The target was a bacterial transcriptional regulator of the Rrf2 family. The site addressed here was made up of several helices, neighbouring loops and the target's N-terminus. All structures and binding effects below were predicted by computer, and none should be taken as a laboratory result.

Target sequence: MRLSCRGRYVTRAMIELALHHGKEPLPLATIEKNQGISKKYLTQLMGVLKLTGLIRVVRGKNGGYLLARAPSEITLADILYAVEGDMSLIDCVKDAKLCYRSDECISRPTWVELSELIKDYLGTTTLEDILKKGIFLQMSGANK

Starting binder: DEDFAEEFLDAFQSDDDEEIMEYILRRGRIIAKETGMSRRDALREAISEFFMYVAIEFIMEDD

Modelled complex:
């Protein structure tokens, strides 16, 4: 599962929609302003999210975007798989040269272990979990 | 404190999966040392921490 720029932007857009869940549809222009990306690119990302059933589009003057399901029903894995397709974050650990760029070479067992932990986290962490933890961290001022 | 936020932003904005993985491993080692929790638990905490900064950055209105 890749943590590409596309994955980061779509995750942020979904978090924004989750914060507005139960309210009016969120206009594209608002998401564009908040994310700082082009309307064209954002429209493409939202198209993928609609096609995969993660969001709904409401047409008209007061239209915009909504989550298709409650934040408690959408995992981070759901979002990243929708945008990145059939990709694995560490599936490509196939060669010792994978560790060539750091002063300290990460062993293949460590890469596999970390990849599995990330997959588990993404597959069990919902948008609601992120919102609850994010609000708590912001309220407590914890920057560690 | 502020230095940690800069290191996170550099890793989060990277298109290099190896840099992200190395950052998480480094955080995991620090967490294990400071808390005494197991290596596996420290890595899970580092992963949670990494993805929680996505939410914090977005929720903060001062971009």
């Amino acid at each position: 599962m890749r943590l590409s720029c596309r994955g980061r932007y779509v995750t942020r857009a979904m978090i924004e929609l989750a914060l507005h869940h139960g309210k009016e549809p969120l206009p594209l222009a608002t998401i564009e302003k908040n994310q700082g990306i082009s309307k064209k690119y954002l429209t493409q990302l939202m198209g993928v999210l609609k096609l995969t059933g993660l969001i709904r589009v409401v047409r008209g003057k007061n239209g915009g975007y909504l989550l298709a399901r409650a934040p408690s029903e959408i995992t981070l894995a759901d979002i990243l798989y929708a945008v990145e397709g059939d990709m694995s974050l560490i599936d490509c650990v196939k060669d010792a040269k994978l560790c060539y760029r750091s002063d300290e070479c990460i062993s293949r067992p460590t890469w596999v272990e970390l990849s599995e932990l990330i997959k588990d986290y993404l597959g069990t962490t919902t948008l609601e979990d992120i919102l609850k933890k994010g609000i708590f961290l912001q309220m407590s001022g914890a920057n560690k | 404190d502020e230095d940690f936020a800069e290191e996170f932003l550099d890793a989060f904005q990277s298109d290099d999966d190896e840099e992200i993985m190395e950052y998480i491993l480094r955080r995991g080692r620090i967490i294990a040392k400071e808390t005494g929790m197991s290596r596996r638990d420290a890595l899970r905490e580092a992963i949670s921490e990494f993805f929680m900064y996505v939410a914090i950055e977005f929720i903060m209105e001062d971009d």

The binder was a 63-residue, three-helix minibinder that met the target mainly through its second and third helices. Each variant was built on, and compared with, the best design so far, called the parent sequence.

The p.Ile20Leu variant was predicted to engage the target about as strongly as the parent sequence did. In the binder's second helix, Ile20 had rested on target Leu3, whereas leucine only grazed target Met1. The exact shape of this hydrophobic side chain seemed to matter little, and isoleucine stayed.

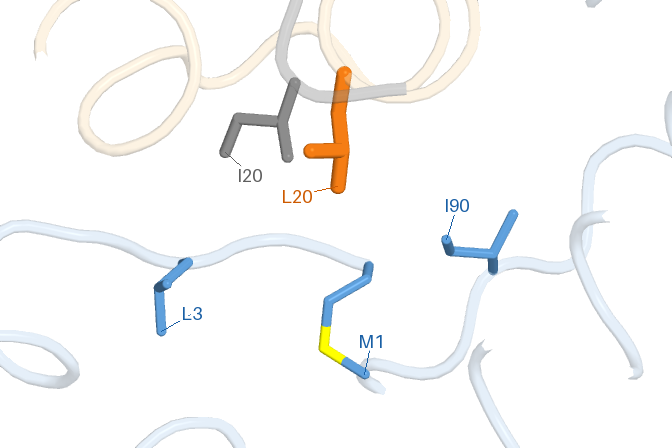
The p.Ile20Leu substitution near target Met1, Leu3 and Ile90, with the old side chain in gray, the new one in orange and target residues in blue. In every panel, a dashed line is a polar contact in that particular model; the discussion ignores those that don't recur across predictions.

Predicted binding after p.Val54Ile was essentially the same. Val54, in the third helix, had hardly reached target Arg12, while the longer isoleucine lay against target Leu3 and Arg8. The added contact brought no evident benefit, so it was not kept.

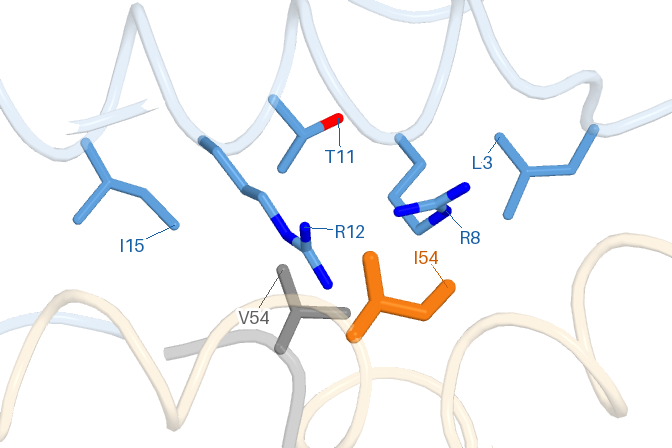
The p.Val54Ile substitution with target Leu3, Arg8 and Arg12.

Together, p.Ile20Leu, p.Met21Lys and p.Arg40Gln yielded a binder expected to grip the target far less firmly. No reliable pose emerged. In the parent sequence, binder Met21 had sat among target Ile90, Trp111, Leu114 and Ile118, and binder Arg40 against target Leu117. A charge in Met21's greasy surroundings was a plausible culprit, although this variant could not separate the substitutions.

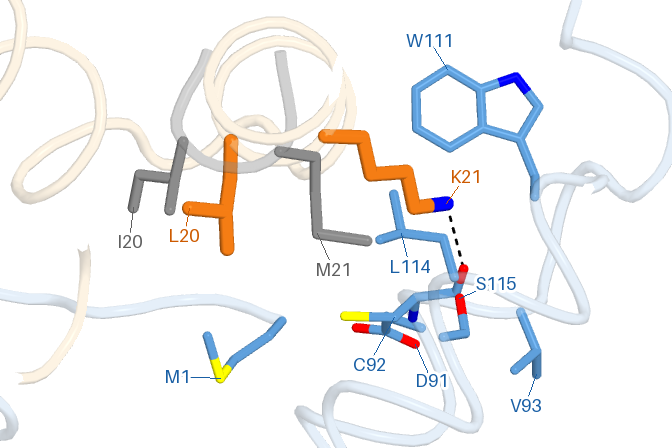
The p.Met21Lys and p.Ile20Leu substitutions with target Met1, Trp111 and Leu114.

For predicted binding, p.Ser48Ala was beneficial. Ser48, in the third helix, had touched target Tyr121 and hydrogen-bonded to target Lys133; alanine kept only the tyrosine contact. The binder also shifted, bringing its Phe12, Asp15 and Asp17 onto target Leu3, Arg2 and Met1, respectively. Alanine favors helices and suits an aromatic neighbour, which may have outweighed the lost hydrogen bond. This variant became the parent sequence.

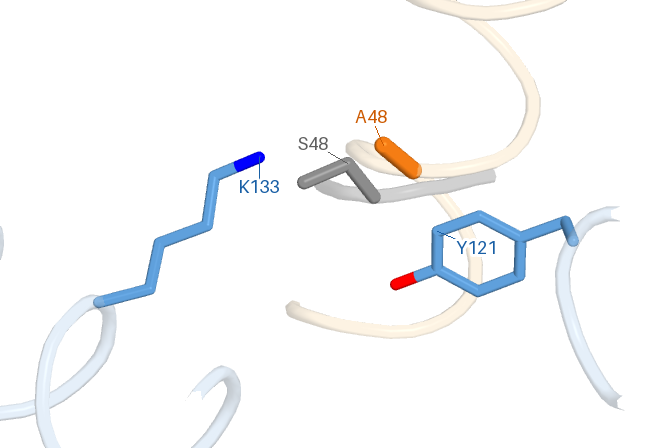
The p.Ser48Ala substitution with target Tyr121 and Lys133.

The p.Asp63Asn variant engaged the target, in the model, about as strongly as the parent sequence. The binder's last residue had only brushed target Arg8, and asparagine found no lasting partner. The charge on this tail appeared unimportant, and the change was set aside.

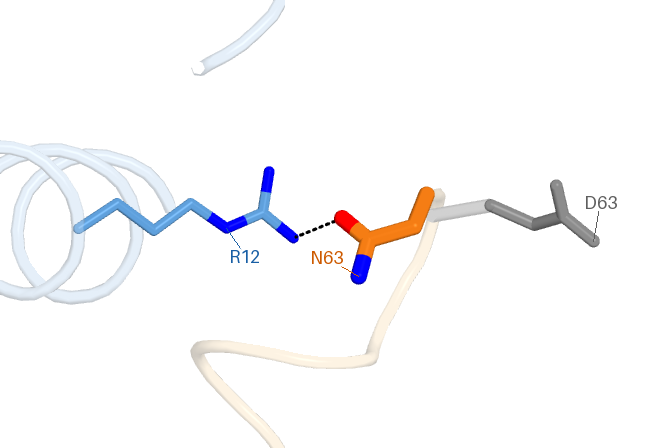
The p.Asp63Asn substitution near target Arg12, with the old binder laid onto the new pose.

Binding after p.Asp16Ser, p.Ile20Thr and p.Leu25His was predicted to be weaker. Binder position 16 had no stable contact before or after, and position 20 traded target Met1 for Leu3 as the pose moved. Binder Leu25 had covered target Ile106, Thr110 and Leu114, but histidine retained only Ile106. Making the second helix more polar probably hurt, though no single substitution could be blamed.

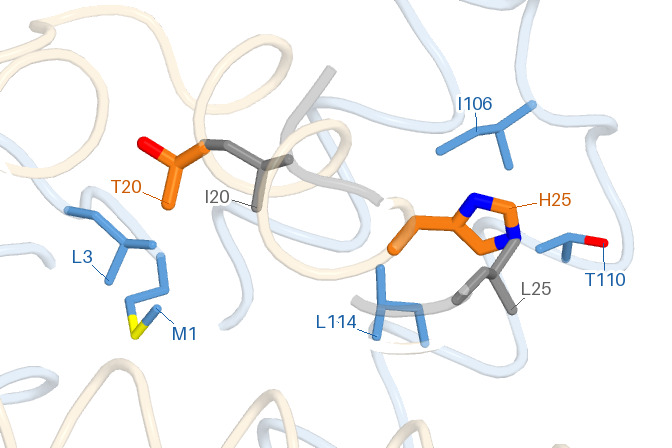
The p.Leu25His and p.Ile20Thr substitutions with target Met1, Leu3, Ile106, Thr110 and Leu114.

The p.Glu22Arg substitution yielded a binder modelled as gripping just about as firmly. Glu22, in the second helix, had leaned on target Ile106, close to the like charge of target Glu104. Arginine removed that repulsion and hydrogen-bonded to the Glu104 backbone, but gave up the Ile106 contact. These effects may have cancelled, and glutamate remained.

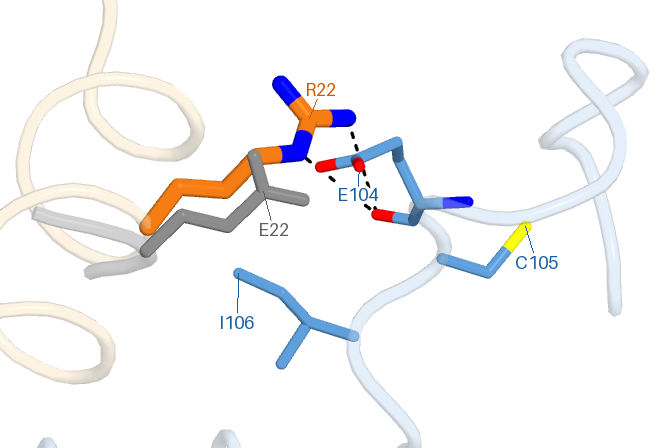
The p.Glu22Arg substitution with target Glu104 and Ile106.

For computed binding, p.Phe58Trp was inconsequential. Near the end of the third helix, Phe58 had nestled against target Leu3, Gly7, Arg8 and Thr11, with a backbone hydrogen bond to target Arg12. Tryptophan preserved all this and also reached target Leu80. Either aromatic ring apparently fitted, and the parent sequence was unchanged.

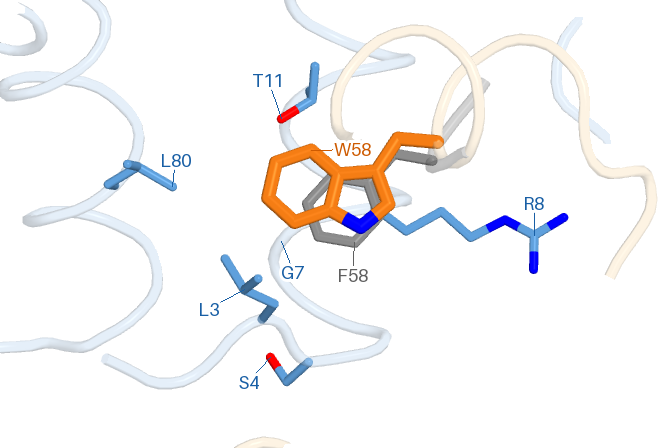
The p.Phe58Trp substitution with target Leu3, Gly7, Arg8, Thr11 and Leu80.

The variant carrying p.Ile47Val, p.Phe50Arg and p.Phe51Tyr was predicted to engage the target much less strongly. In a shifted pose, valine held target Ile118 and Tyr121 but lost Leu114 and Leu117, and arginine abandoned the contact that binder Phe50 had made with target Met1. Tyrosine kept Phe51's target partners, Met1, Ile118, Tyr121 and Leu122, and added Leu3. A charge and a hydroxyl may have been costly on this nonpolar face, but their individual effects were unresolved.

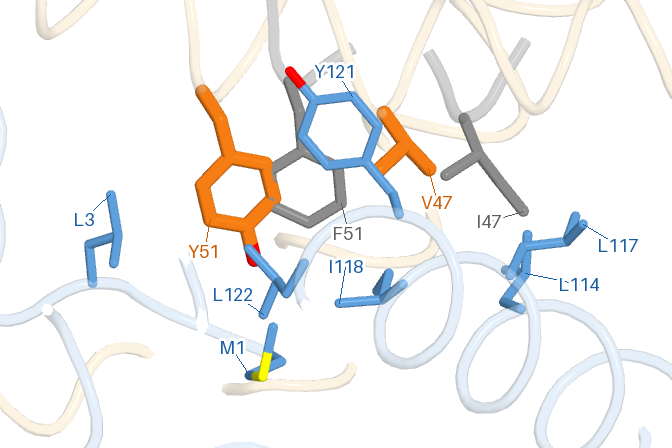
The p.Phe51Tyr and p.Ile47Val substitutions with target Met1, Leu114, Leu117, Ile118, Tyr121 and Leu122.

Modelled binding after p.Arg40Tyr was much weaker. Arg40, early in the third helix, had laid its stalk on target Leu117 and formed a salt bridge with target Glu113. Tyrosine kept the packing but could not supply the charge, and the binder moved, losing its hydrogen bond to target Met1. The salt bridge probably helped hold the pose.

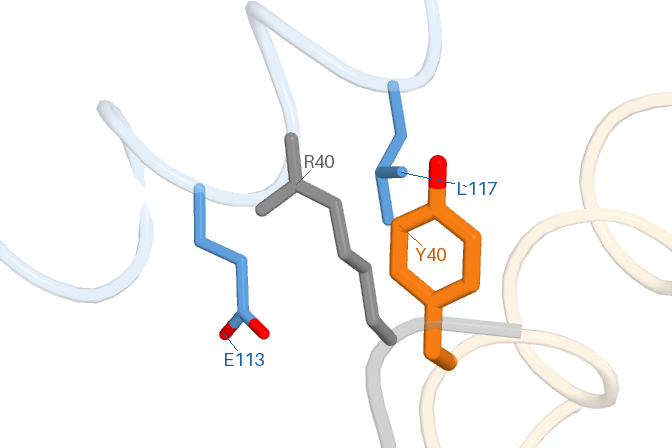
The p.Arg40Tyr substitution with target Glu113 and Leu117.

The p.Asp15Glu substitution yielded a binder whose expected grip was about equally firm. In the loop after the first helix, Asp15 had touched target Arg2 and hydrogen-bonded to its backbone. The longer glutamate formed a salt bridge with that arginine instead. One polar contact seemed as good as the other, and aspartate was retained.

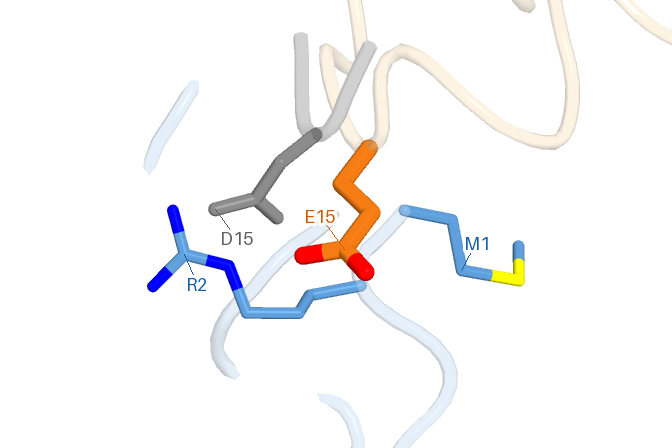
The p.Asp15Glu substitution with target Met1 and Arg2.

For binding to the target, p.Phe58Gln was predicted to be harmful. Glutamine left the ring's seat on target Leu3, Gly7, Arg8 and Thr11, and only skimmed target Arg12, Asn34 and Gln35 as the binder shifted. Since tryptophan had been tolerated, this position appeared to need a broad, largely nonpolar side chain.

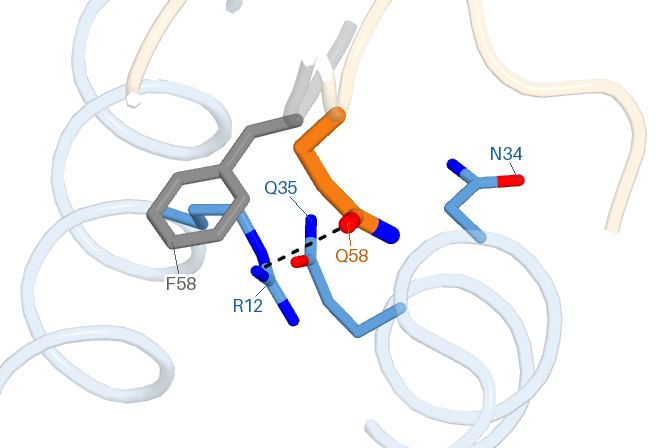
The p.Phe58Gln substitution with target Arg12, Asn34 and Gln35, with the old binder laid onto the new pose.

The variant combining p.Arg40Tyr, p.Glu57Gln and p.Phe58Asn was computed to engage the target far less strongly. Tyrosine again lacked the salt bridge to target Glu113, and binder position 57 had no persistent contact in either form. Asparagine exchanged the aromatic packing for a hydrogen bond to target Gln35. The result agreed with the earlier single substitutions at binder positions 40 and 58.

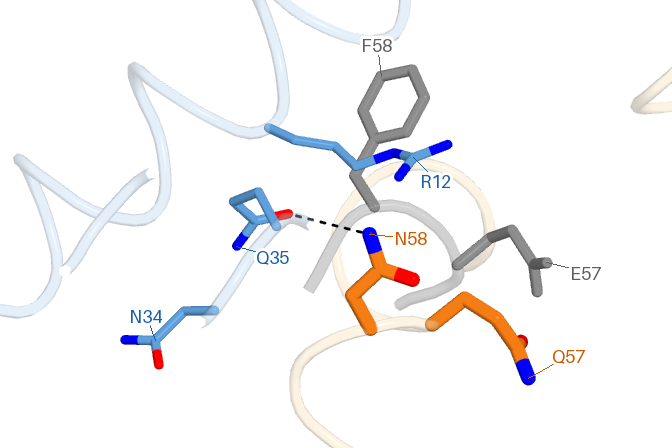
The p.Phe58Asn and p.Glu57Gln substitutions with target Arg12, Asn34 and Gln35, with the old binder laid onto the new pose.

Predicted binding after p.Phe12Tyr, p.Leu43Val and p.Phe51Leu was much weaker, and the binder could not be placed with confidence. Its Phe12 had contacted target Met1 and Leu3, its Leu43 target Leu117, and its Phe51 the patch around target Ile118 and Leu122. Shrinking the third-helix side chains may have left gaps, but without a trustworthy pose the cause stayed uncertain.

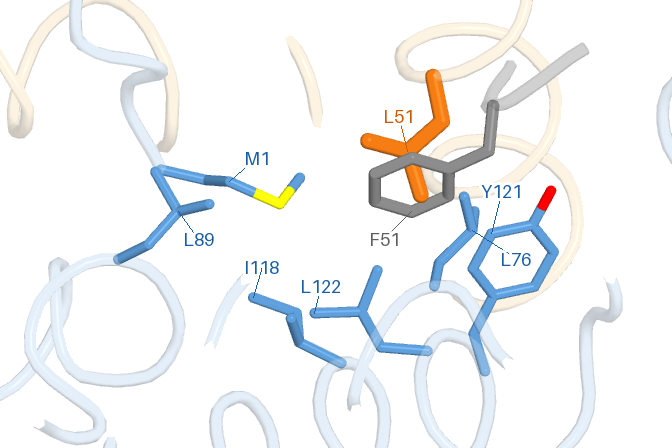
The p.Phe51Leu substitution with target Met1, Ile118, Tyr121 and Leu122.

On its own, p.Met21Lys yielded a binder predicted to grip far less firmly. Methionine had fitted against target Trp111, Leu114, Ser115 and Ile118. In an altered pose, lysine kept Trp111 and Leu114 and touched target Met1, but lost Ser115 and Ile118. Burying a charge is expensive, and this substitution could by itself have explained the earlier loss in the variant that included it.

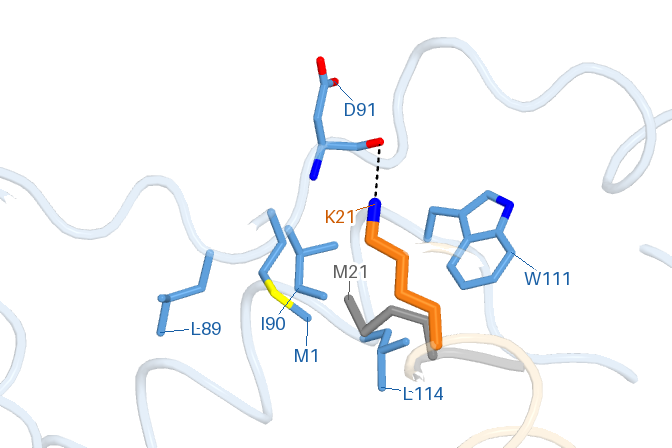
The p.Met21Lys substitution with target Met1, Trp111 and Leu114, with the old binder laid onto the new pose.

For modelled binding, p.Met21Val was harmful, though less so than lysine. Valine contacted target Leu89, Ile106, Trp111 and Leu114, but it too missed Ser115 and Ile118. Being hydrophobic was apparently not enough: methionine's length and flexibility seemed to matter, and it stayed.

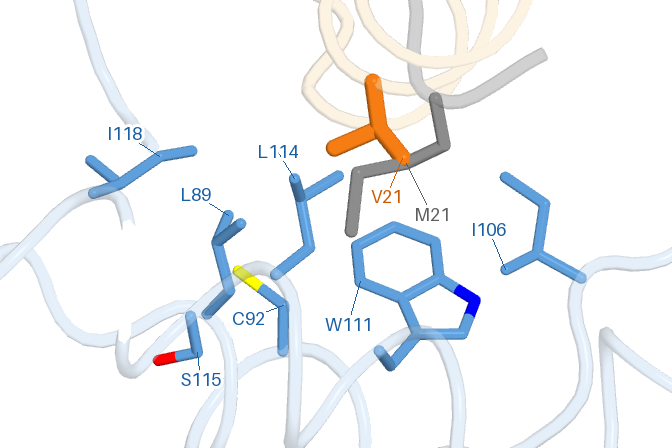
The p.Met21Val substitution with target Leu89, Ile106, Trp111, Leu114, Ser115 and Ile118.

The variant with p.Ile47Val, p.Ala55Leu and p.Phe58Trp was predicted to engage the target more strongly than the parent sequence did. Valine lost target Leu114 but held Leu117, Ile118 and Tyr121, while tryptophan again extended to target Leu80. Binder Ala55 had scarcely met target Ile130, whereas leucine settled against both Ile130 and Leu76. Because p.Phe58Trp alone had been neutral, filling this hydrophobic space was an attractive explanation, though p.Ala55Leu was never tested alone. All three were carried forward.

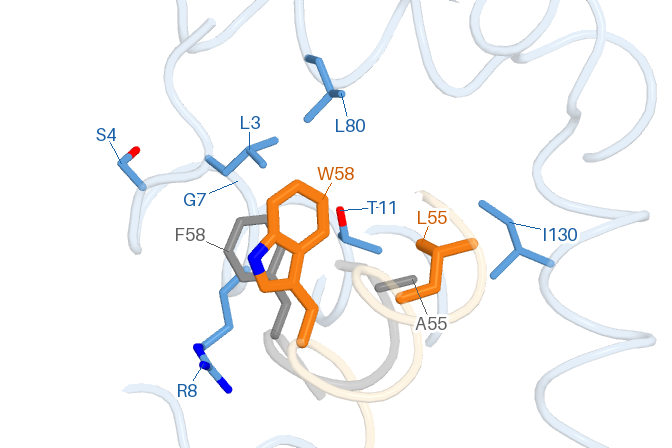
The p.Phe58Trp and p.Ala55Leu substitutions with target Leu3, Gly7, Arg8, Thr11, Leu80 and Ile130.

Binding after p.Asp15Gly was expected to be about the same. In the new parent sequence, Asp15 made only glancing contact with target Met1, Arg2 and Leu3, and glycine made none that lasted. As the glutamate variant had suggested, this loop position was permissive, and the change was not adopted.

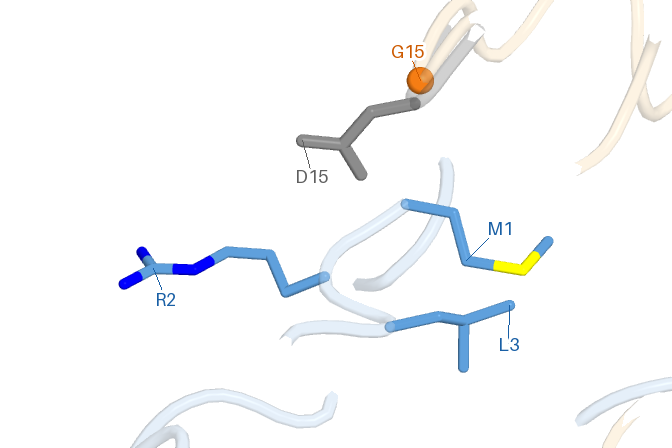
The p.Asp15Gly substitution with target Met1, Arg2 and Leu3.

The p.Ile59Ala substitution yielded a binder predicted to grip the target more firmly. At the end of the third helix, Ile59 had lain against target Ile15. Alanine instead met target Ile135 and Phe136, with backbone hydrogen bonds to target Arg12 and Gln138. Binder Leu55 also gained target Phe136, and binder Ile56 exchanged target Leu137 for Ile135. The smaller side chain may have let this target loop close in, and the substitution was kept.

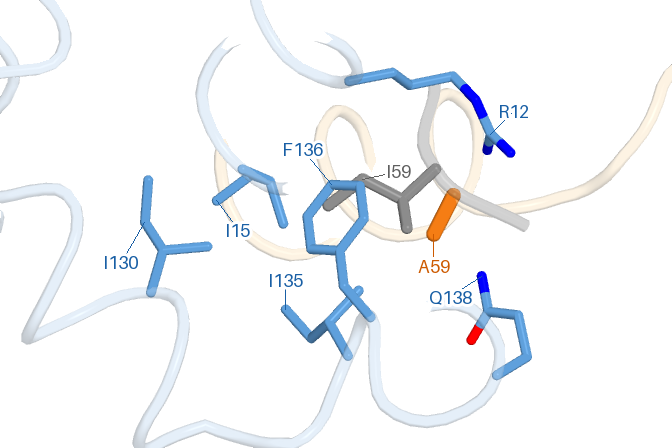
The p.Ile59Ala substitution with target Arg12, Ile15, Ile135, Phe136 and Gln138.

That variant was the best overall, carrying p.Ile47Val, p.Ser48Ala, p.Ala55Leu, p.Phe58Trp and p.Ile59Ala. Its predicted binding was far better than that of the starting binder, and its interface was modelled with confidence.

Final binder: DEDFAEEFLDAFQSDDDEEIMEYILRRGRIIAKETGMSRRDALREAVAEFFMYVLIEWAMEDD

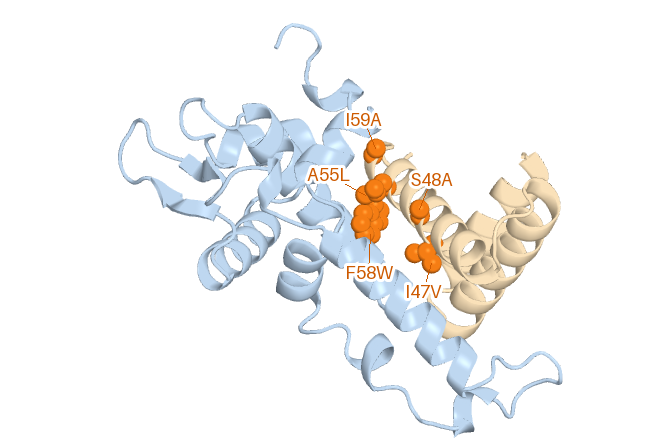
The whole final complex, with the target in pale blue, the binder in pale orange and side chains that differ from the start as orange spheres.

The predictions favored a hydrophobic binder face with well-matched side-chain sizes. They preferred long, uncharged Met21 against target Trp111, Leu114 and Ile118, an aromatic residue at binder position 58 over target Gly7 and Thr11, and positively charged Arg40 beside target Glu113. Small alanines were favored at binder position 48, against target Tyr121, and position 59, against target Ile135 and Phe136. With less certainty, since they were changed only in combinations, the predictions also supported nonpolar residues at binder positions 25, 43, 47, 50 and 51, and a leucine at 55 reaching target Leu76 and Ile130. Changes at binder positions 15, 22, 54 and 63 made little difference. What the predictions counselled against was charging or shortening position 21, giving up the salt bridge at 40, and replacing the ring at 58 with a polar amide.